# Editing a minibinder against a DUF4364 protein

The target is a DUF4364 domain-containing protein from Acidaminobacter, possibly one domain of it: MFFDDSRQQIEKKMLLLEGIALLKGPAHDILMDLMLRDGRMNYFEFTHCLGELKDSGLVQETGSSHYRLTERGENAILYFSDRVEEEALNALKTTAQALNTQAPAYTAEWSVYEGAQVLKLLHSERGLCLMLSMEDRKLGEAMAKAWSEQNKSALTALMNLLTDALFYPPEA

The starting binder has 66 residues: MDEDVAELLALIIALIDAPSEELAERLERLIERIERRHGVRGEADIEQDPDDPDYYRIFIFLERRR

Predicted starting complex, target first:
């Protein structure tokens, strides 16, 4: 697994495994963006580490240049997690969280459309734009979160609250 | 639970999973039905990208009528 690696090589491989876990099955370009920031490693080191992790069965490619940990990769994190300095791991976690909110397929943004304040629910890979007239900022923020997390149950409940407030005044 | 709202979310999810002209037409009819039943102003525009048959521009806008 890591028997012939230097201490620095082991730490970089462990950071890469942690990065894949934190990004939860990332595309190659997003994983590379995480690993090349803040001087973690250069491009050559990234491609070398990723290749060796794939060759050793710790990482598998799942589709068009997406990566996930195998069971062996998850076990490597369990057994060798102390080979990564805590400060380096915390910095990695912070950057991964920021990247997870960047360019995801499910996003939400506020806008104005034909004079109305709207919440836009977007799916970039399918070109979907659903605009909901929204004056209640707390409801809109909850809906944006439910959409981004793909939480269908929460989104359904929030849509019903929206329709109660907007669609159904008491009938005479 | 409002059945039209449940159908709206189901059609949107289905279009994300497997876009098709049939689902797009159903969504447009649903928006027209919602407009009639609930006193809202609705717009729907669903167009397939001519250069990418799996990509639909799906625009939906709902607001309360005055």

The site combines a target strand, Gly127 to Ser133, with a largely hydrophobic helical surface that includes Met159, Leu166 and Phe167. The binder's second strand pairs with that strand through backbone hydrogen bonds, while its first helix lies alongside. Below, every residue numbered above 100 is the target's, and the rest are the binder's.

All structures and effects come from comparing predicted complexes, and none is measured. Each mutant builds on the best design so far and is judged against it.

## M1S+Y56F

Does M1S+Y56F hurt or help binding? Neither, the prediction says. The binder's terminal Met1 rests on the target's Asn160, whereas serine only grazes Thr163. Position 56 brushes Arg126 and Gly127 with or without its hydroxyl. The starting design stays.

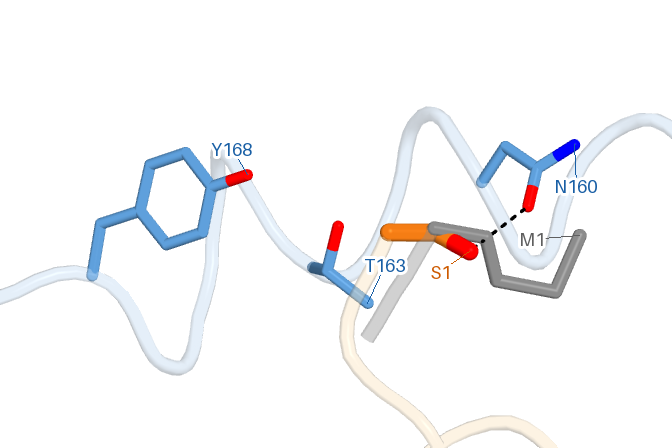
M1S near the target's Asn160, Thr163 and Tyr168, with the old side chain gray, the new one orange and target residues blue. Each close-up shows one of several predicted models, with close polar atoms joined by dashes; the text goes by what most predictions agree on, which may be fewer bonds.

## F59N+I60E

Does F59N+I60E do anything to binding at all? Yes, it greatly weakens predicted binding, leaving no reliable placement. Both edits fall in the pairing strand, where Phe59 covers Tyr113, Cys129 and Met131, and Ile60 lies against Leu130. A charge beside that leucine is plausibly costly, though the edits cannot be separated here.

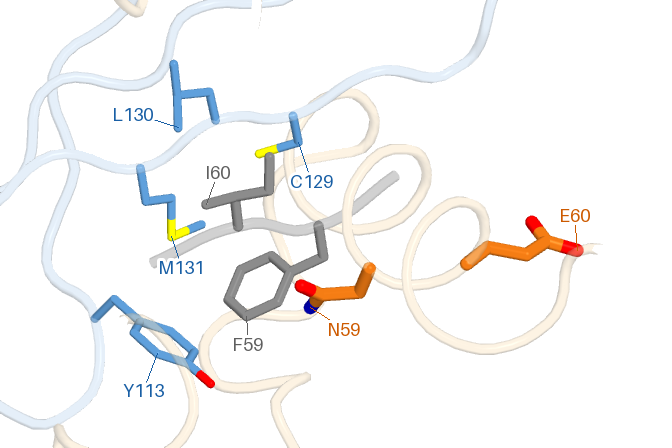
F59N+I60E with the target's Tyr113, Cys129, Leu130 and Met131.

## D2K+V5I

If we introduce D2K+V5I, does binding go down? No, it is predicted to hold steady. In the first helix, the larger Ile5 keeps valine's contact with Met159 and trades Thr163 for Leu162 and Phe167. Lys2 merely skims the target, where aspartate had no lasting contact. Neither edit is kept.

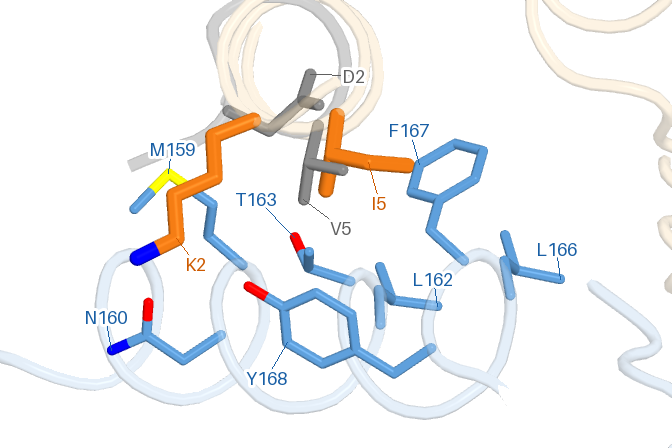
D2K+V5I by the target's Met159, Leu162, Thr163 and Phe167.

## D17R+R64E

Would you expect D17R+R64E to loosen the binder's hold? Yes, the modelled hold loosens and the pose becomes uncertain. Asp17 sits near the target's Arg126, so arginine there may be repelled. At the pairing strand's end, Arg64 touches Leu166 and donates a hydrogen bond to Ala165's backbone, which glutamate cannot do. Either edit could be responsible.

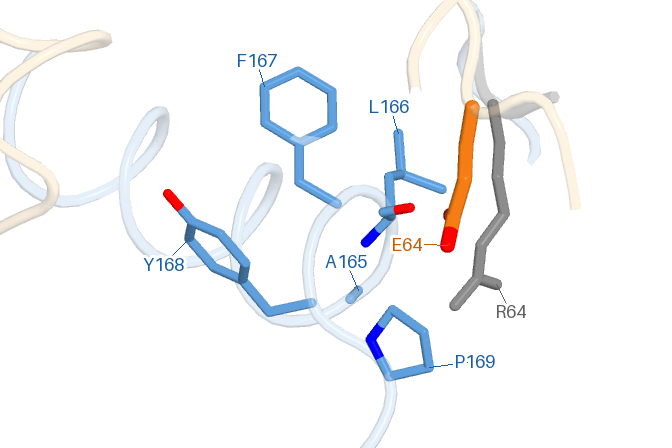
R64E beside the target's Ala165, Leu166 and Pro169.

## Y55W+Y56F

Does Y55W+Y56F help or hurt? Neither, as computed. Trp55, in the loop before the pairing strand, lies on Arg126 and Gly127 as tyrosine did, and adds a hydrogen bond to Glu125's backbone. Phe56 stays peripheral. The added bond brings no evident gain, and the starting design stands.

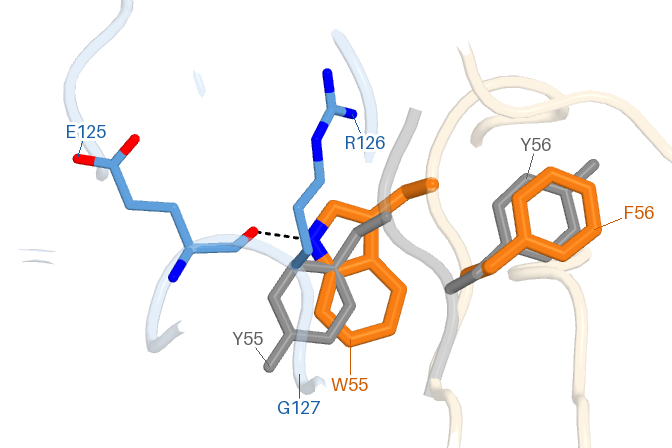
Y55W+Y56F with the target's Glu125, Arg126 and Gly127.

## M1L+F61W

Does M1L+F61W affect binding at all? Yes, it weakens predicted binding, and the binder's position is unclear. Phe61 nestles against Tyr113, Val118 and Met131, where tryptophan may be too bulky. Since Met1 has already given way to serine without harm, the strand edit is the likelier cause.

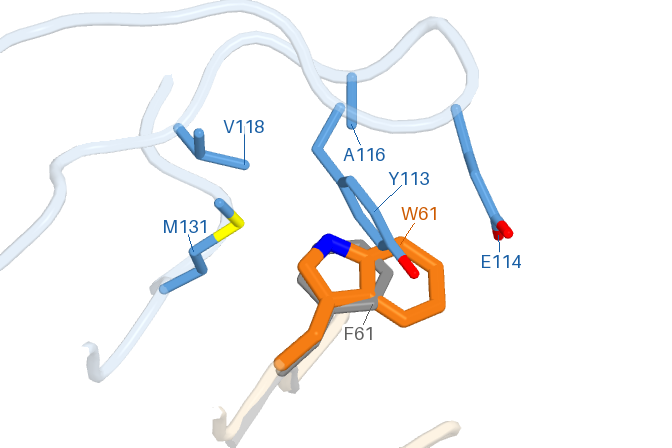
F61W among the target's Tyr113, Val118 and Met131.

## E43D+L62H

With E43D+L62H, does binding go down? Yes, it drops sharply in the prediction, with no dependable pose. Glu43, in the first strand, hydrogen bonds to Tyr113, which the shorter aspartate may not reach. Leu62 pairs with the backbone of Met131 and Ser133 and leans on Leu132, a greasy neighbour that probably suits a polar ring poorly.

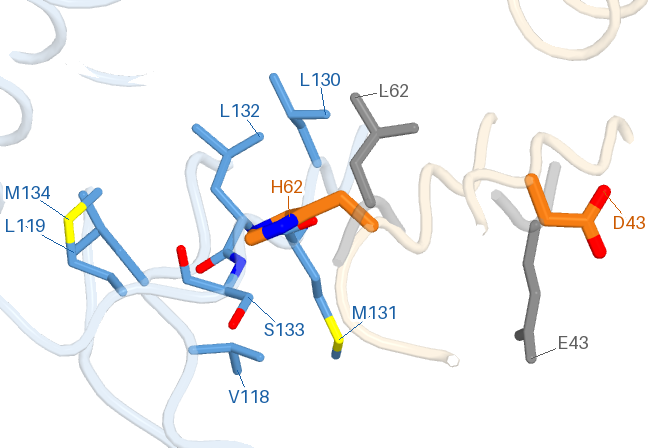
E43D+L62H, shown near the target's Met131, Leu132 and Ser133.

## L15D+L62M

Would you expect L15D+L62M to loosen the hold? Yes, the computed hold slackens and the placement is doubtful. Leu15 hardly meets Arg126, but aspartate could destabilize the binder's own helix. Methionine keeps position 62 hydrophobic, yet may fit against Leu132 less snugly than leucine. This pair is discarded too.

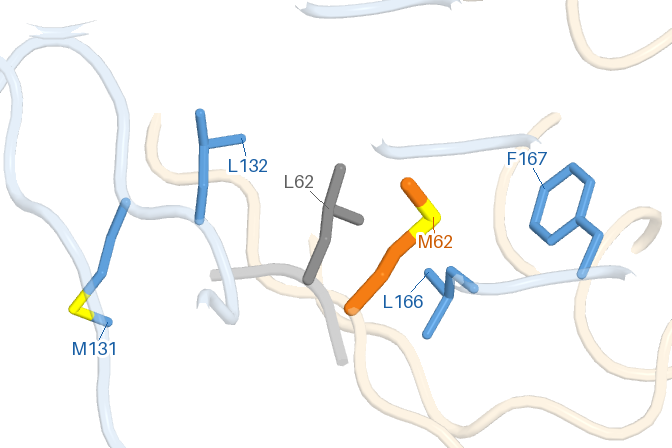
L62M with the target's Met131, Leu132, Leu166 and Phe167.

## D17N+R41E

Does D17N+R41E hurt or help binding? The model says neither. Neutral Asn17 still brushes Arg126, and now Tyr106 too, so a negative charge seems dispensable there. Position 41, in the first strand, makes no persistent target contact with either charge. The starting design remains the best design so far.

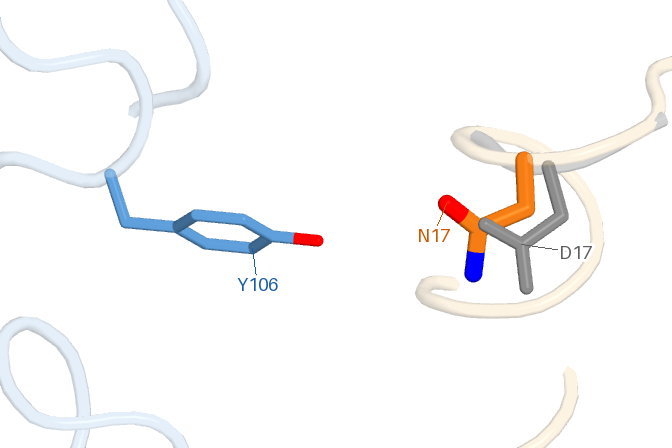
D17N near the target's Tyr106.

## Y56I+I60K

Does Y56I+I60K do anything to binding? Yes, predicted binding is much weaker, and no trustworthy pose emerges. Tyr56 has little contact to lose, although its ring could support the fold. Both charges have now fared badly in place of Ile60, each with a partner edit, suggesting that Leu130 needs a hydrophobic neighbour.

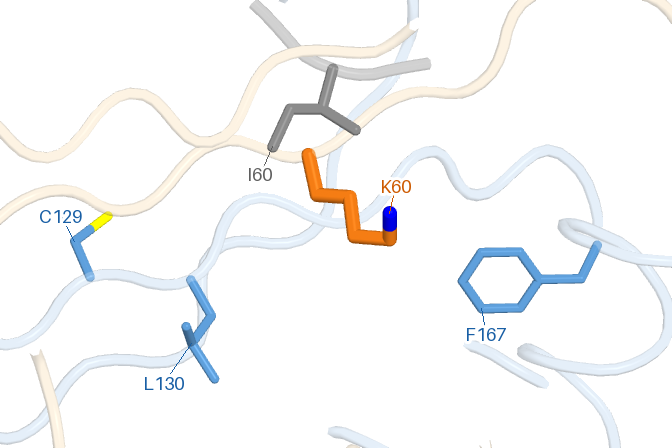
I60K beside the target's Cys129, Leu130 and Phe167.

## I13D+Y55D

If we introduce I13D+Y55D, does binding fall? No, it is predicted to rise. Ile13, in the first helix, merely rests against the target's Lys152, whereas aspartate forms a salt bridge with it. Asp55 gives up tyrosine's contacts with Arg126 and Gly127 and just grazes Glu125. The charge pair may explain the gain, though neither edit is isolated. This mutant becomes the best design so far.

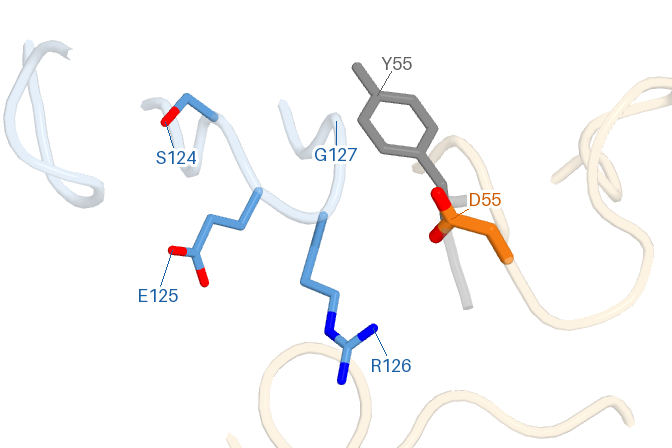
Y55D by the target's Glu125, Arg126 and Gly127.

## M1P+G39N

Would you expect M1P+G39N to loosen the hold? No, the modelled hold tightens. Pro1 touches the target only lightly where methionine leaned on Thr163, and loop position 39 stays out of contact. However, Asp2 and Val5 now reach Phe167, and Val5 also meets Leu162, so the helix may be seated better. The Asp13 salt bridge disappears, which argues against its being essential. Both edits are carried forward.

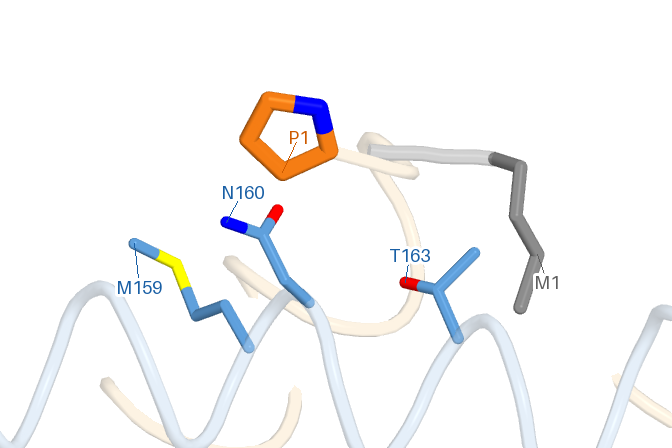
M1P near the target's Met159, Asn160 and Thr163.

## I58L+L62Q

Does I58L+L62Q help or hurt? It hurts predicted binding badly, and the pose is unresolved. Ile58 pairs with the backbone of Gly127 and Cys129 and lies on Leu128; leucine is similar but less inclined to form strands. Glutamine puts a polar amide where Leu62 meets Leu132 and Leu166, probably the greater disruption. The pair is dropped.

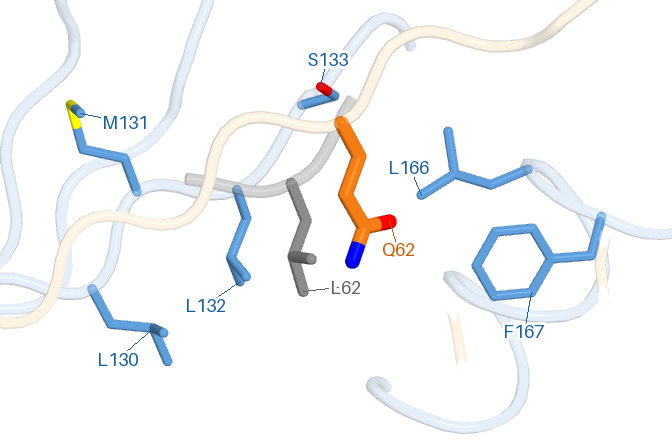
L62Q with the target's Leu130, Leu132 and Leu166.

## H38R+F59E

Does H38R+F59E change binding at all? Yes, it strengthens it in the prediction. Loop residue 38 rests on Phe167 as either histidine or arginine. Glu59 loses phenylalanine's broad contact and only skims Cys129 and Met131, while Phe61 adds contacts with Val118 and Ser133. The contacts do not clearly explain the gain, but position 59 evidently tolerates a charge, pointing to I60E as the earlier problem. This is now the best design so far.

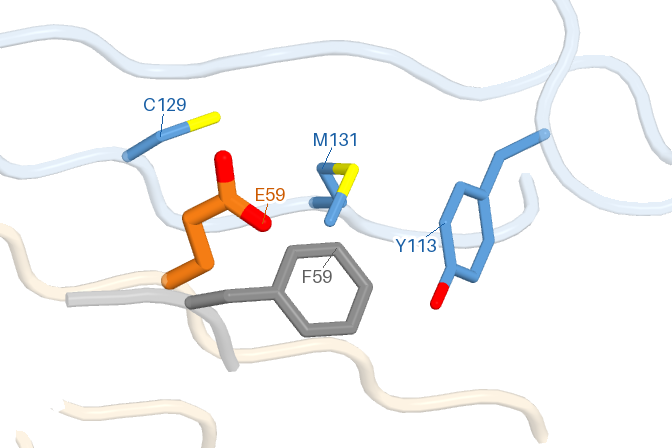
F59E beside the target's Tyr113, Cys129 and Met131.

## R38V+L62I

With R38V+L62I, does binding go down? Yes, predicted binding drops. Val38 still touches Phe167. Ile62 keeps the backbone pairing and the contact with Leu132 but no longer reaches Leu166, and Val5 slips off Leu162 and Phe167. Shape may therefore matter at position 62 as well as hydrophobicity, though R38V could contribute. Neither edit is kept.

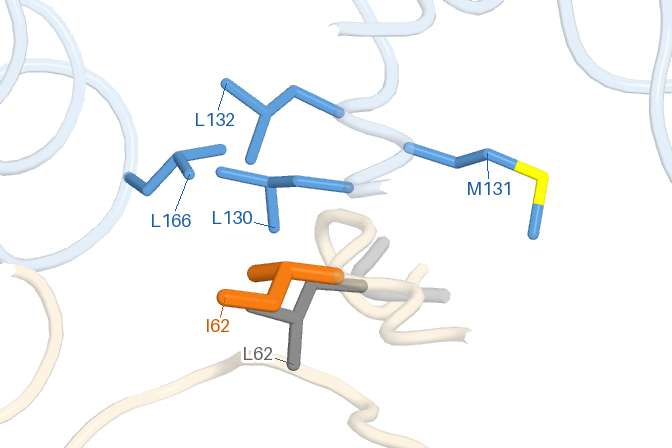
L62I with the target's Leu130, Met131, Leu132 and Leu166.

## G42A+D55Y

Would you expect G42A+D55Y to loosen the hold? No, the computed hold is about unchanged. Restored Tyr55 regains Arg126 and Gly127, which aspartate had left free. Position 42, in the first strand, stays clear of the target, while neighbouring Glu43 loses its hydrogen bond to Tyr113. Position 55 appears permissive, and Gly42 and Asp55 stay.

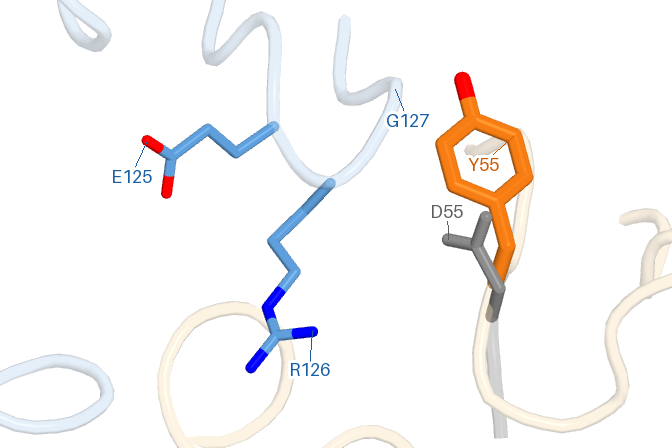
D55Y by the target's Glu125, Arg126 and Gly127.

## R38P+E63Q

Does R38P+E63Q hurt or help? Neither, by prediction. Pro38 lets go of Phe167, but the binder's Arg37 takes over that contact, perhaps compensating. In the pairing strand, Gln63 lies against Ser133 just as glutamate did, so its charge seems unimportant. These edits are not adopted.

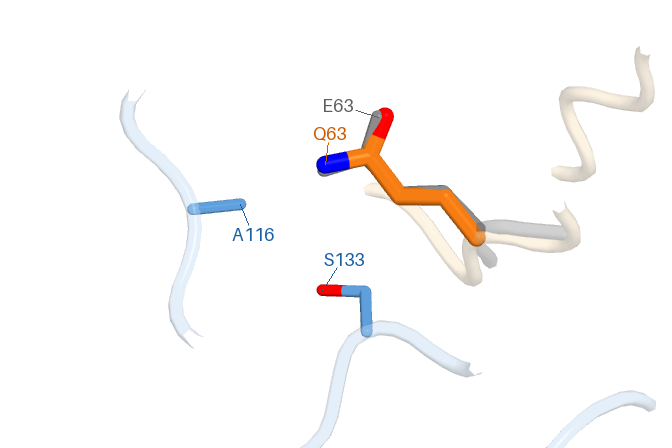
E63Q near the target's Ala116 and Ser133.

## The resulting design

The overall best carries M1P+I13D+H38R+G39N+Y55D+F59E: PDEDVAELLALIDALIDAPSEELAERLERLIERIERRRNVRGEADIEQDPDDPDDYRIEIFLERRR

It is predicted to bind far better than the starting design, with a confidently modelled interface.

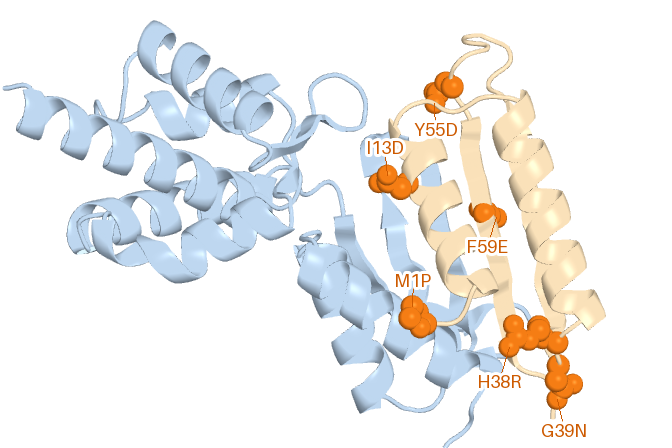
The final complex, with the target pale blue, the binder pale orange and side chains that differ from the start as orange spheres.

## What this target wants

The predictions favor a binder strand that pairs with the target's Gly127 to Ser133 and presents hydrophobic side chains: Ile58 to Leu128, Ile60 to Leu130, and Leu62 to Leu132 and Leu166. On the strand's other face, they favor keeping Phe61 against Tyr113, Val118 and Met131. Beside it, the first helix's nonpolar Val5, Leu9, Ile12 and Ile16 cover a surface running from Phe167 and Met159 to Trp147 and Arg126, while Ile34 and Val40 also meet Phe167.

The edges allow more freedom. Aspartate at 13 and 55, glutamate at 59, proline at 1, arginine at 38 and asparagine at 39 all appear in predicted improvements, though always in pairs, so none earns credit alone.

The predictions argue most strongly against a charge at 60 or a polar side chain at 62, where even mutants with methionine or isoleucine fall short. More tentatively, they disfavor extra bulk at 61, aspartate at 15, and reversing the charges at 17 and 64 together.